# An antibody Fv against an iron-only hydrogenase system regulator

## The starting design

The starting design is an antibody Fv modelled against the iron-only hydrogenase system regulator from Halobacteroidaceae, possibly a single domain of it. All structures and outcomes here are model predictions, not experimental results.

Target: MANNENAIVALQLDERGDFAPDMQKILTKYGDNIKTRIGLHNYSDDQGLILLQFSGQSNSLAEFKAEVNNINSLSYKAMNLSFH

Starting design: VH: DVQLQESGPSLVKPSQTLSLTCSVTGDSITSGAWSWIRKFPGNRLEYMGFVYYTGNKRYNPSLKSRISITRDTSKNQYYLDLNSVTTEDTATYYCANQYLDYWGQGTLVTVSA VL: DIVLTQSPATLSVTPGNSVSLSCRASQSTDFLLHWYQQKSHESPRLLIKYVTDLASGIPSRFSGSGSGTDFTLSINSVETEDFGMYFCQQLAKFPLTFGGGTKLEIK

Numbering is sequential along each chain. Binder residues are marked heavy or light, and unmarked residues are the target's.

The Fv lies across two target helices. CDR-H2 covers F19, D22, K25 and I26 on the first and reaches E67 through N72 on and just beyond the second. CDR-H3 hydrogen-bonds to K29 and E67, while the light chain follows the second helix from N59 to N69. Each round makes substitutions in the parent, the best design so far, and is compared with it.

## CDR-H2 and the light-chain contacts

Round 1 combines heavy Y52V and light Y50L. Heavy Y52 rests against D22, I26 and I71 and hydrogen-bonds to E67, while light Y50 covers N59, A62 and E63. For this pair, predicted binding is much lower, and no reliable pose emerges. The smaller side chains probably cannot fill the space the rings occupied, though either could be responsible.

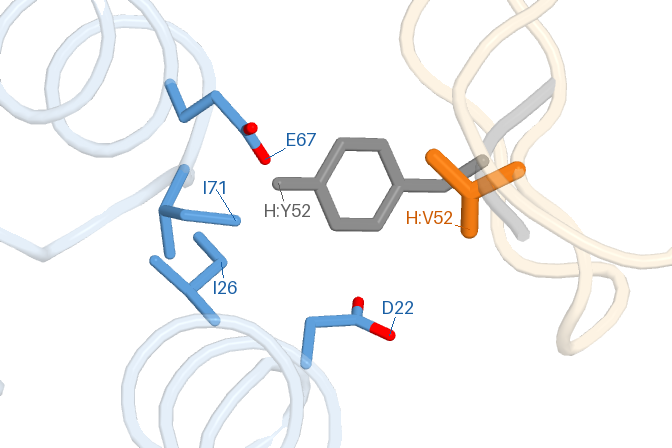
Heavy Y52V laid onto the parent's pose near D22, I26, E67 and I71, with the old side chain gray, the new one orange and target residues blue. Here and below, any dashes link polar atoms that lie close in one sampled model; the text goes by what most predictions agree on, which may be fewer bonds.

Round 2 tries heavy Y53F/light D30G. Heavy Y53 lies against K25 and hydrogen-bonds to the I26 backbone, and light D30 makes a salt bridge to K65 and a hydrogen bond to Y76. Judged against the parent, the pair confers sharply diminished predicted binding. The complex cannot be placed with confidence. Both substitutions remove polar groups, and the lost salt bridge may be the greater cost.

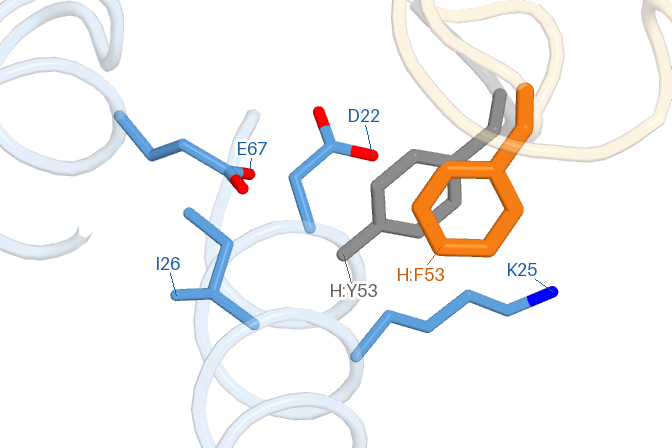
Heavy Y53F on the parent's pose, with D22, K25, I26 and E67.

Round 3 is heavy Y53W/R58Y, replacing the tyrosine beside K25 and an arginine that hydrogen-bonds to N72 and the backbones of N69 and N70. Predicted affinity stays about the same. Heavy W53 still covers K25, and heavy Y58 bonds to D22 and touches I71. Light F94 gains N70 as heavy Y52 loses I71, so the changes may cancel out.

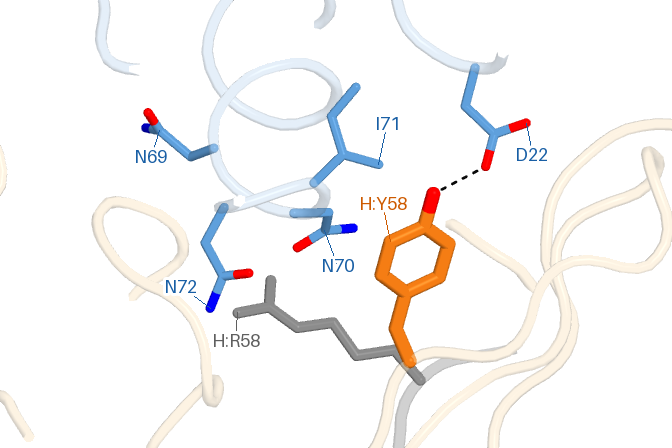
Heavy R58Y with D22 and N69 through N72.

Round 4, heavy Y53A/N56D, changes the same tyrosine and an asparagine that touches F19 and hydrogen-bonds to D22. Modelled binding is far lower, with no dependable pose. Alanine would leave K25 uncovered, and aspartate would put a negative charge beside D22. Either could explain the result.

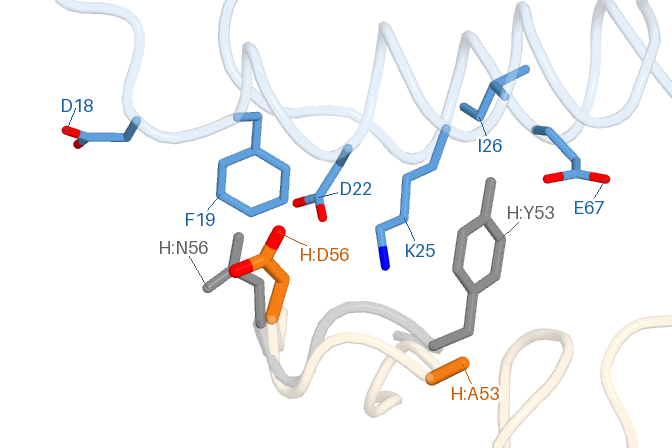
Heavy Y53A/N56D on the parent's pose, with D18, F19, D22, K25, I26 and E67.

## CDR-H3 and the groove between the helices

Round 5 makes heavy Q98I/D101Y. Heavy Q98 hydrogen-bonds to E67, and heavy D101 has no lasting target contact. Together they confer improved predicted binding, and the variant becomes the parent. Heavy I98 only grazes N70 and heavy Y101 makes no regular contact, so direct contacts explain little. CDR-H2 may be seated better, since heavy F50 and Y52 both gain F19 and heavy Y52 bonds to the E67 backbone, although heavy R58 loses its bond to N69.

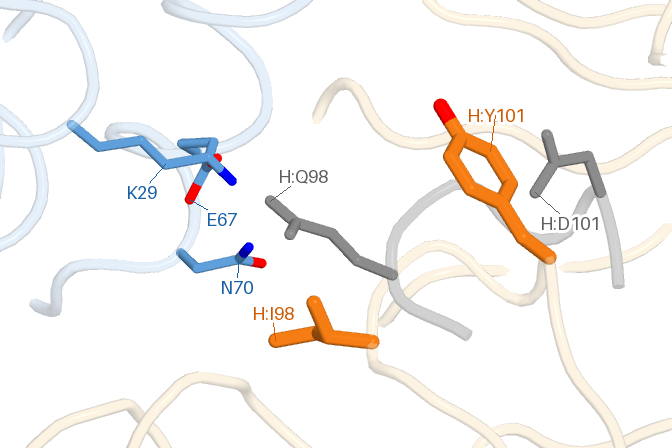
Heavy Q98I/D101Y with K29, E67 and N70.

Round 6 tests heavy Y52R alone. The tyrosine now sits among F19, D22, I26 and N70 and bonds to the E67 backbone. Predicted affinity goes down steeply, and the model finds no convincing pose. Despite the acids nearby, this partly hydrophobic site seems to suit a flat ring better than a flexible, charged chain.

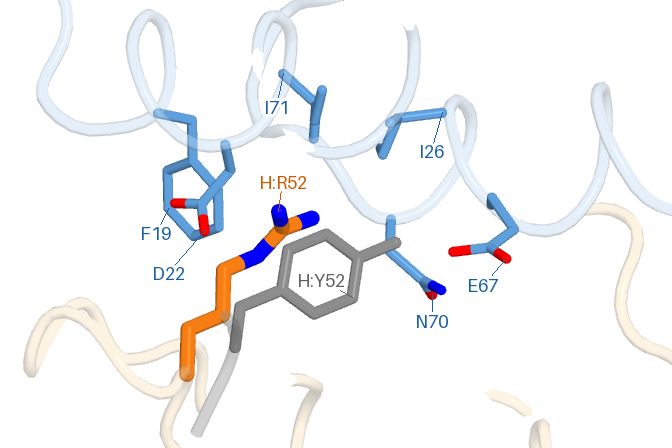
Heavy Y52R on the parent's pose, with F19, D22, I26, E67, N70 and I71.

## Heavy 52, 53 and 58 with CDR-L1 and CDR-L2

Round 7 pairs heavy R58Y with light D30Q. The arginine touches F19 and bonds to N72 and the N70 backbone, and the aspartate pairs with K65. Computed binding is much lower, and the pose is uncertain. Heavy R58Y was tolerated in round 3, albeit in another background, so suspicion falls on removing the charge opposite K65.

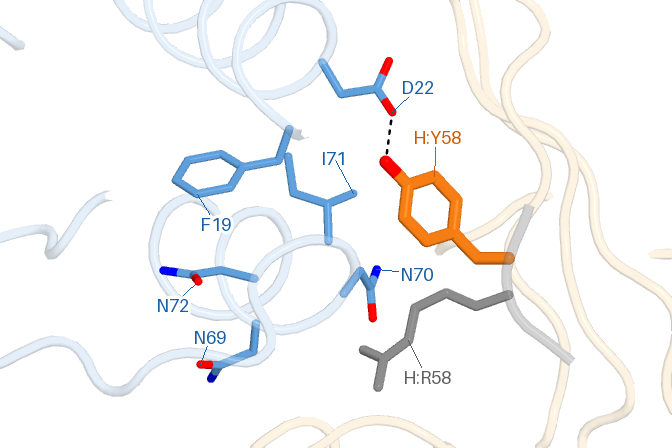
Heavy R58Y with F19, D22 and N69 through N72.

Round 8 is heavy Y52R/Y53R. Heavy Y52 fills the site by F19 and I26, while heavy Y53 in this parent lies on K25 and I26 and bonds to K29, E67 and, through its backbone, D22. The pair confers greatly diminished predicted binding, with no settled pose. Heavy Y52R does this by itself, so little can be inferred about the second arginine.

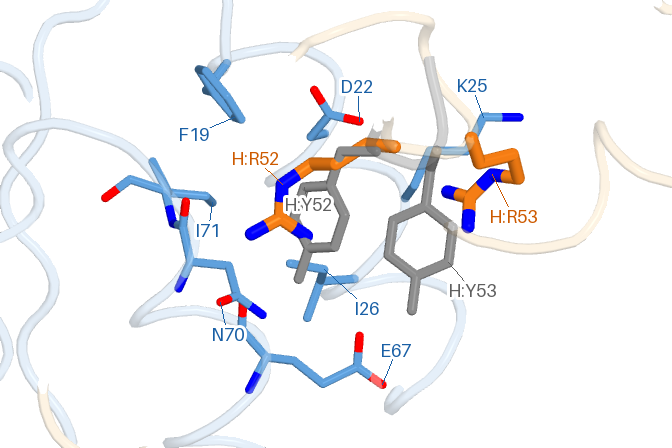
Heavy Y52R/Y53R on the parent's pose, with F19, D22, K25, I26, E67, N70 and I71.

Round 9 combines heavy Y52L with light Y50D, replacing the ring by F19 and I26 and the ring over A62 and E63. Predicted affinity goes far down, and no trustworthy pose results. Leucine may be the wrong shape for the first site, and aspartate may be repelled by E63 at the second.

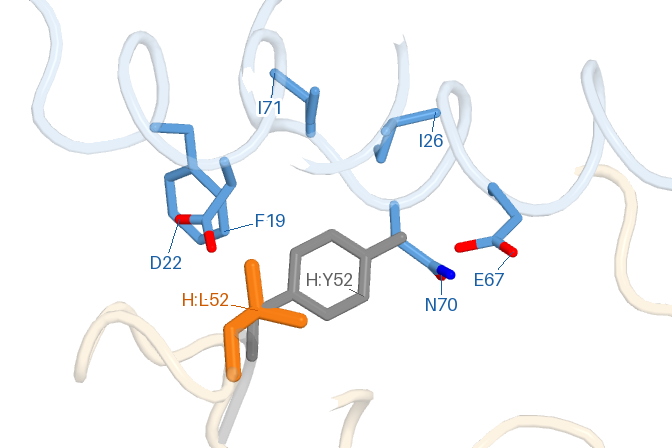
Heavy Y52L on the parent's pose, with F19, D22, I26, E67, N70 and I71.

Round 10 makes only light Y50D, at the tyrosine covering A62 and E63. Predicted binding is lower. The aspartate just brushes N59 and A62, and heavy Y52 and R58 lose F19, although heavy Y99 gains bonds to K29 and Y30. A short acid probably makes a poor cover for this patch. The drop is milder than in round 9, suggesting that heavy Y52L added to that loss.

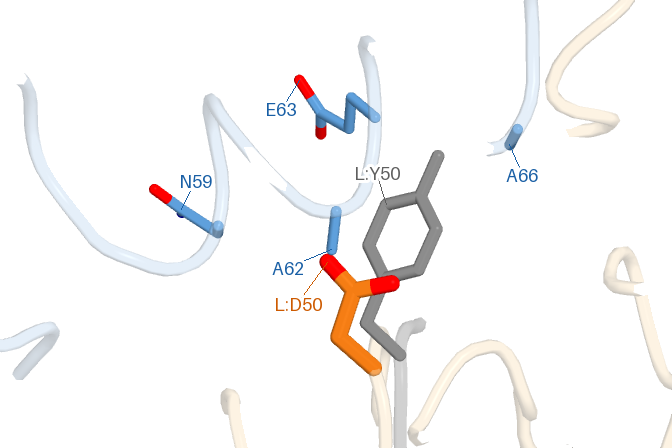
Light Y50D with N59, A62, E63 and A66.

Round 11 tries heavy R58N/light Y50H. The arginine reaches F19, N70 and N72, and the tyrosine covers A62 and E63. Against the parent, the pair confers diminished modelled binding. Light H50 keeps both contacts, but heavy N58 retains only a bond to N72, and heavy Y53 loses its bond to K29. Asparagine's shorter reach is a plausible cause, though the smaller ring may contribute.

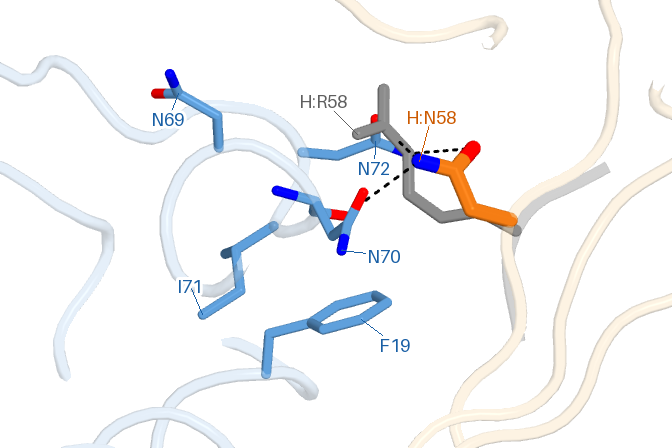
Heavy R58N with F19 and N69 through N72.

Round 12, heavy Y52F/Y53L, replaces two tyrosines that both touch I26 and bond to E67, the second also reaching K25 and K29. Predicted affinity stays roughly the same. Heavy F52 keeps F19, D22, I26 and N70, and heavy L53 keeps K25 and the backbone bond to D22. Both hydroxyls therefore appear dispensable.

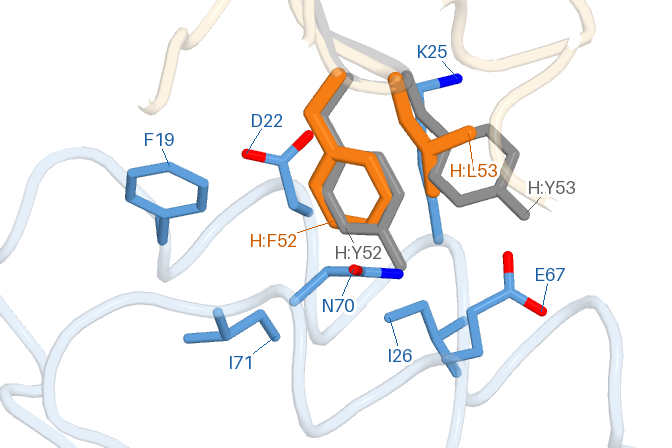
Heavy Y52F/Y53L with F19, D22, K25, I26, E67, N70 and I71.

Round 13 puts heavy Y52K in place of the ring among F19, D22, I26 and N70. Expected binding is far lower, and no clear pose forms. As with arginine, the likely costs are lost ring packing and a partly buried charge.

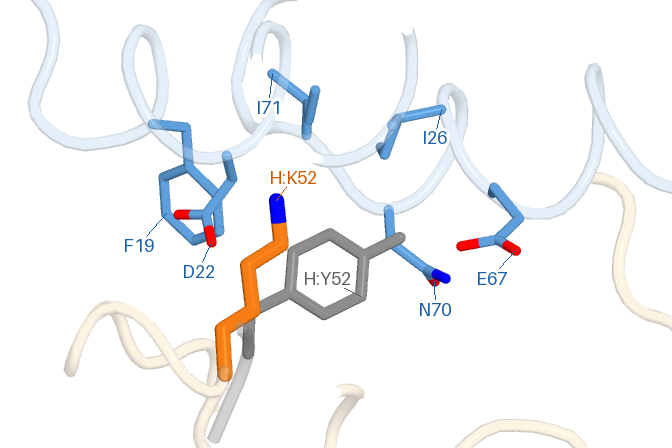
Heavy Y52K on the parent's pose, with F19, D22, I26, E67, N70 and I71.

Round 14 joins heavy Y52F, at that same site, with light F31N, where the phenylalanine has no consistent target contact. The pair confers improved predicted binding and is carried forward. Heavy F52 gives up the E67 bond but adds I71. Heavy Y53 gains packing against E67, light Y50 reaches N59, and light L91 bonds to N69 through its backbone. Light N31 still makes no regular contact. The fit looks closer, but the gain cannot be assigned to either substitution.

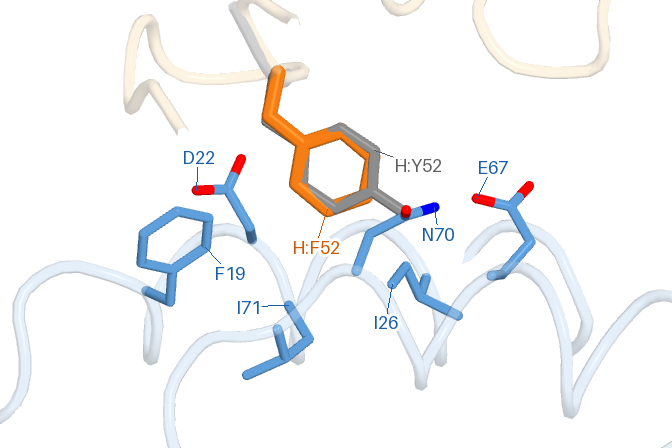
Heavy Y52F with F19, D22, I26, E67, N70 and I71.

Round 15 tests light D30E, lengthening the acid that pairs with K65 and bonds to Y76. Predicted affinity goes down. The salt bridge survives, but the Y76 bond is gone, and light L91 loses A66 and N69. Light L32 picks up A66 as heavy Y99 lets it go. The extra methylene seems to shift the light chain, so length probably matters as well as charge.

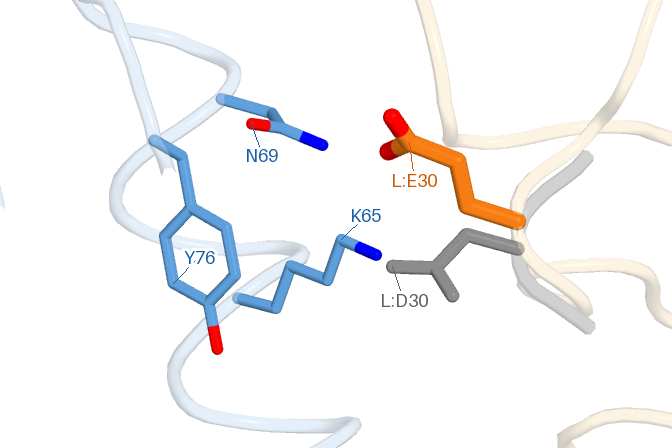
Light D30E with K65, N69 and Y76.

Round 16 is heavy F52Y/Y53H. Heavy F52 touches F19, D22, I26, N70 and I71, and heavy Y53 spans D22, K25, I26, K29 and E67. Computed binding is much lower. Heavy Y52 bonds to E67 but loses F19 and N70, heavy H53 keeps only K25, and neighboring residues lose D18 and F19. Earlier parents carried heavy Y52, so the small, polar histidine is the likelier cause, although it is not tested alone.

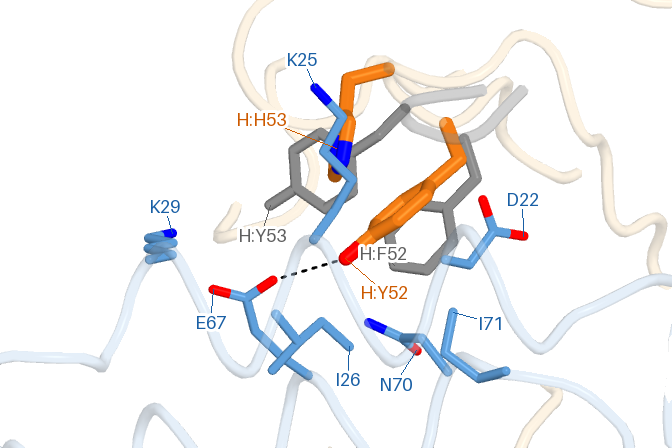
Heavy F52Y/Y53H with D22, K25, I26, K29, E67, N70 and I71.

## CDR-H3 and heavy 53 around E67

Round 17 makes heavy Y99L. The tyrosine rests on A66 and E67 and hydrogen-bonds to E67. Judged against the parent, leucine confers improved predicted binding, and this variant becomes the new parent. Heavy L99 loses the bond but spreads over E63, A66 and E67, and heavy Y101 now bonds to E63. The compact side chain probably fits the helix surface better and lets the loop settle closer.

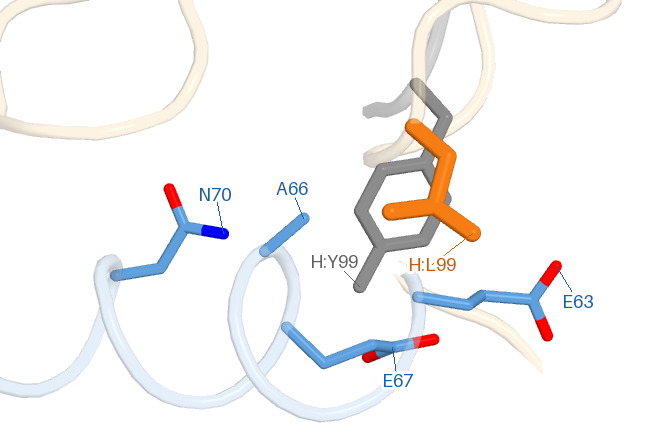
Heavy Y99L with E63, A66, E67 and N70.

Round 18 tries heavy Y53F/L100F. The tyrosine lies on K25, I26 and E67 and bonds to D22, K29 and E67, while the leucine has no persistent contact. Predicted affinity stays about the same, so the parent is kept. Heavy F53 retains K25, I26 and the backbone bond to D22, and heavy F100 adds no contact. The hydroxyl again seems optional, which points toward light D30G as the problem in round 2.

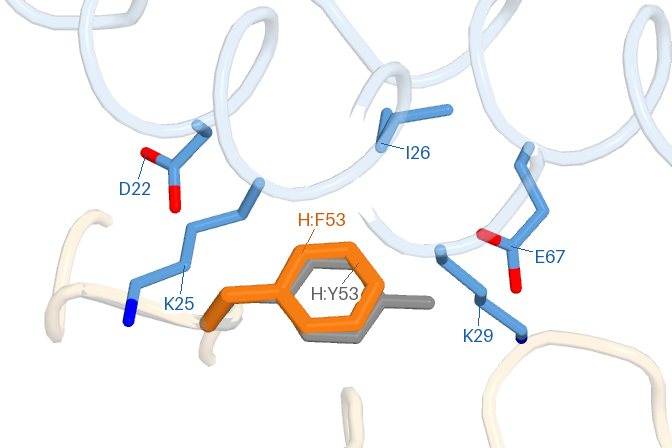
Heavy Y53F with D22, K25, I26, K29 and E67.

## What the target wants

The best design comes from round 17 and carries heavy Y52F/Q98I/Y99L/D101Y and light F31N. It is predicted to bind far better than the start, with a confidently modelled interface.

Best design: VH: DVQLQESGPSLVKPSQTLSLTCSVTGDSITSGAWSWIRKFPGNRLEYMGFVFYTGNKRYNPSLKSRISITRDTSKNQYYLDLNSVTTEDTATYYCANILLYYWGQGTLVTVSA VL: DIVLTQSPATLSVTPGNSVSLSCRASQSTDNLLHWYQQKSHESPRLLIKYVTDLASGIPSRFSGSGSGTDFTLSINSVETEDFGMYFCQQLAKFPLTFGGGTKLEIK

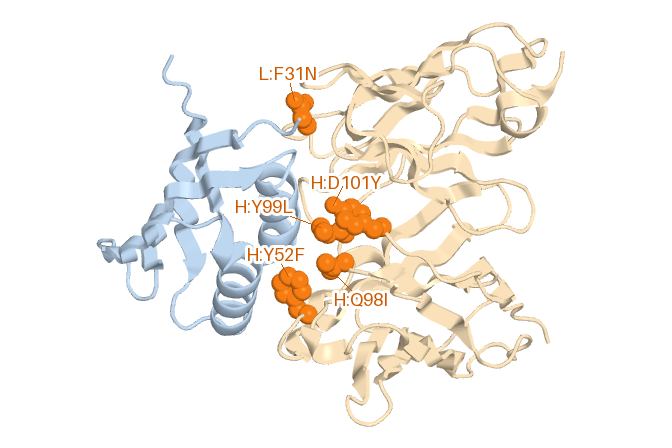
The whole complex, with the target pale blue, the binder pale orange and side chains that differ from the start as orange spheres.

On the first helix, the predictions favor phenylalanine or tyrosine at heavy 52, in the site lined by F19, I26 and I71. Heavy 53 accepts tyrosine, phenylalanine, tryptophan or leucine over K25. Heavy T54 and N56 supply neutral hydrogen-bonding partners for D22.

Along the second helix, they favor leucine at heavy 99 against E63, A66 and E67, with heavy I98 and Y101 as a pair. They also favor tyrosine at light 50 over A62 and E63, and aspartate at light 30 for K65 and Y76. Heavy 58 seems to need the reach of arginine, or possibly tyrosine.

The predictions argue against positive charges at heavy 52, an acid at light 50, and lengthening light D30. From paired substitutions only, they also disfavor aliphatic residues at heavy 52, alanine or histidine at heavy 53, an acid at heavy 56, asparagine at heavy 58, and removing the charge at light 30.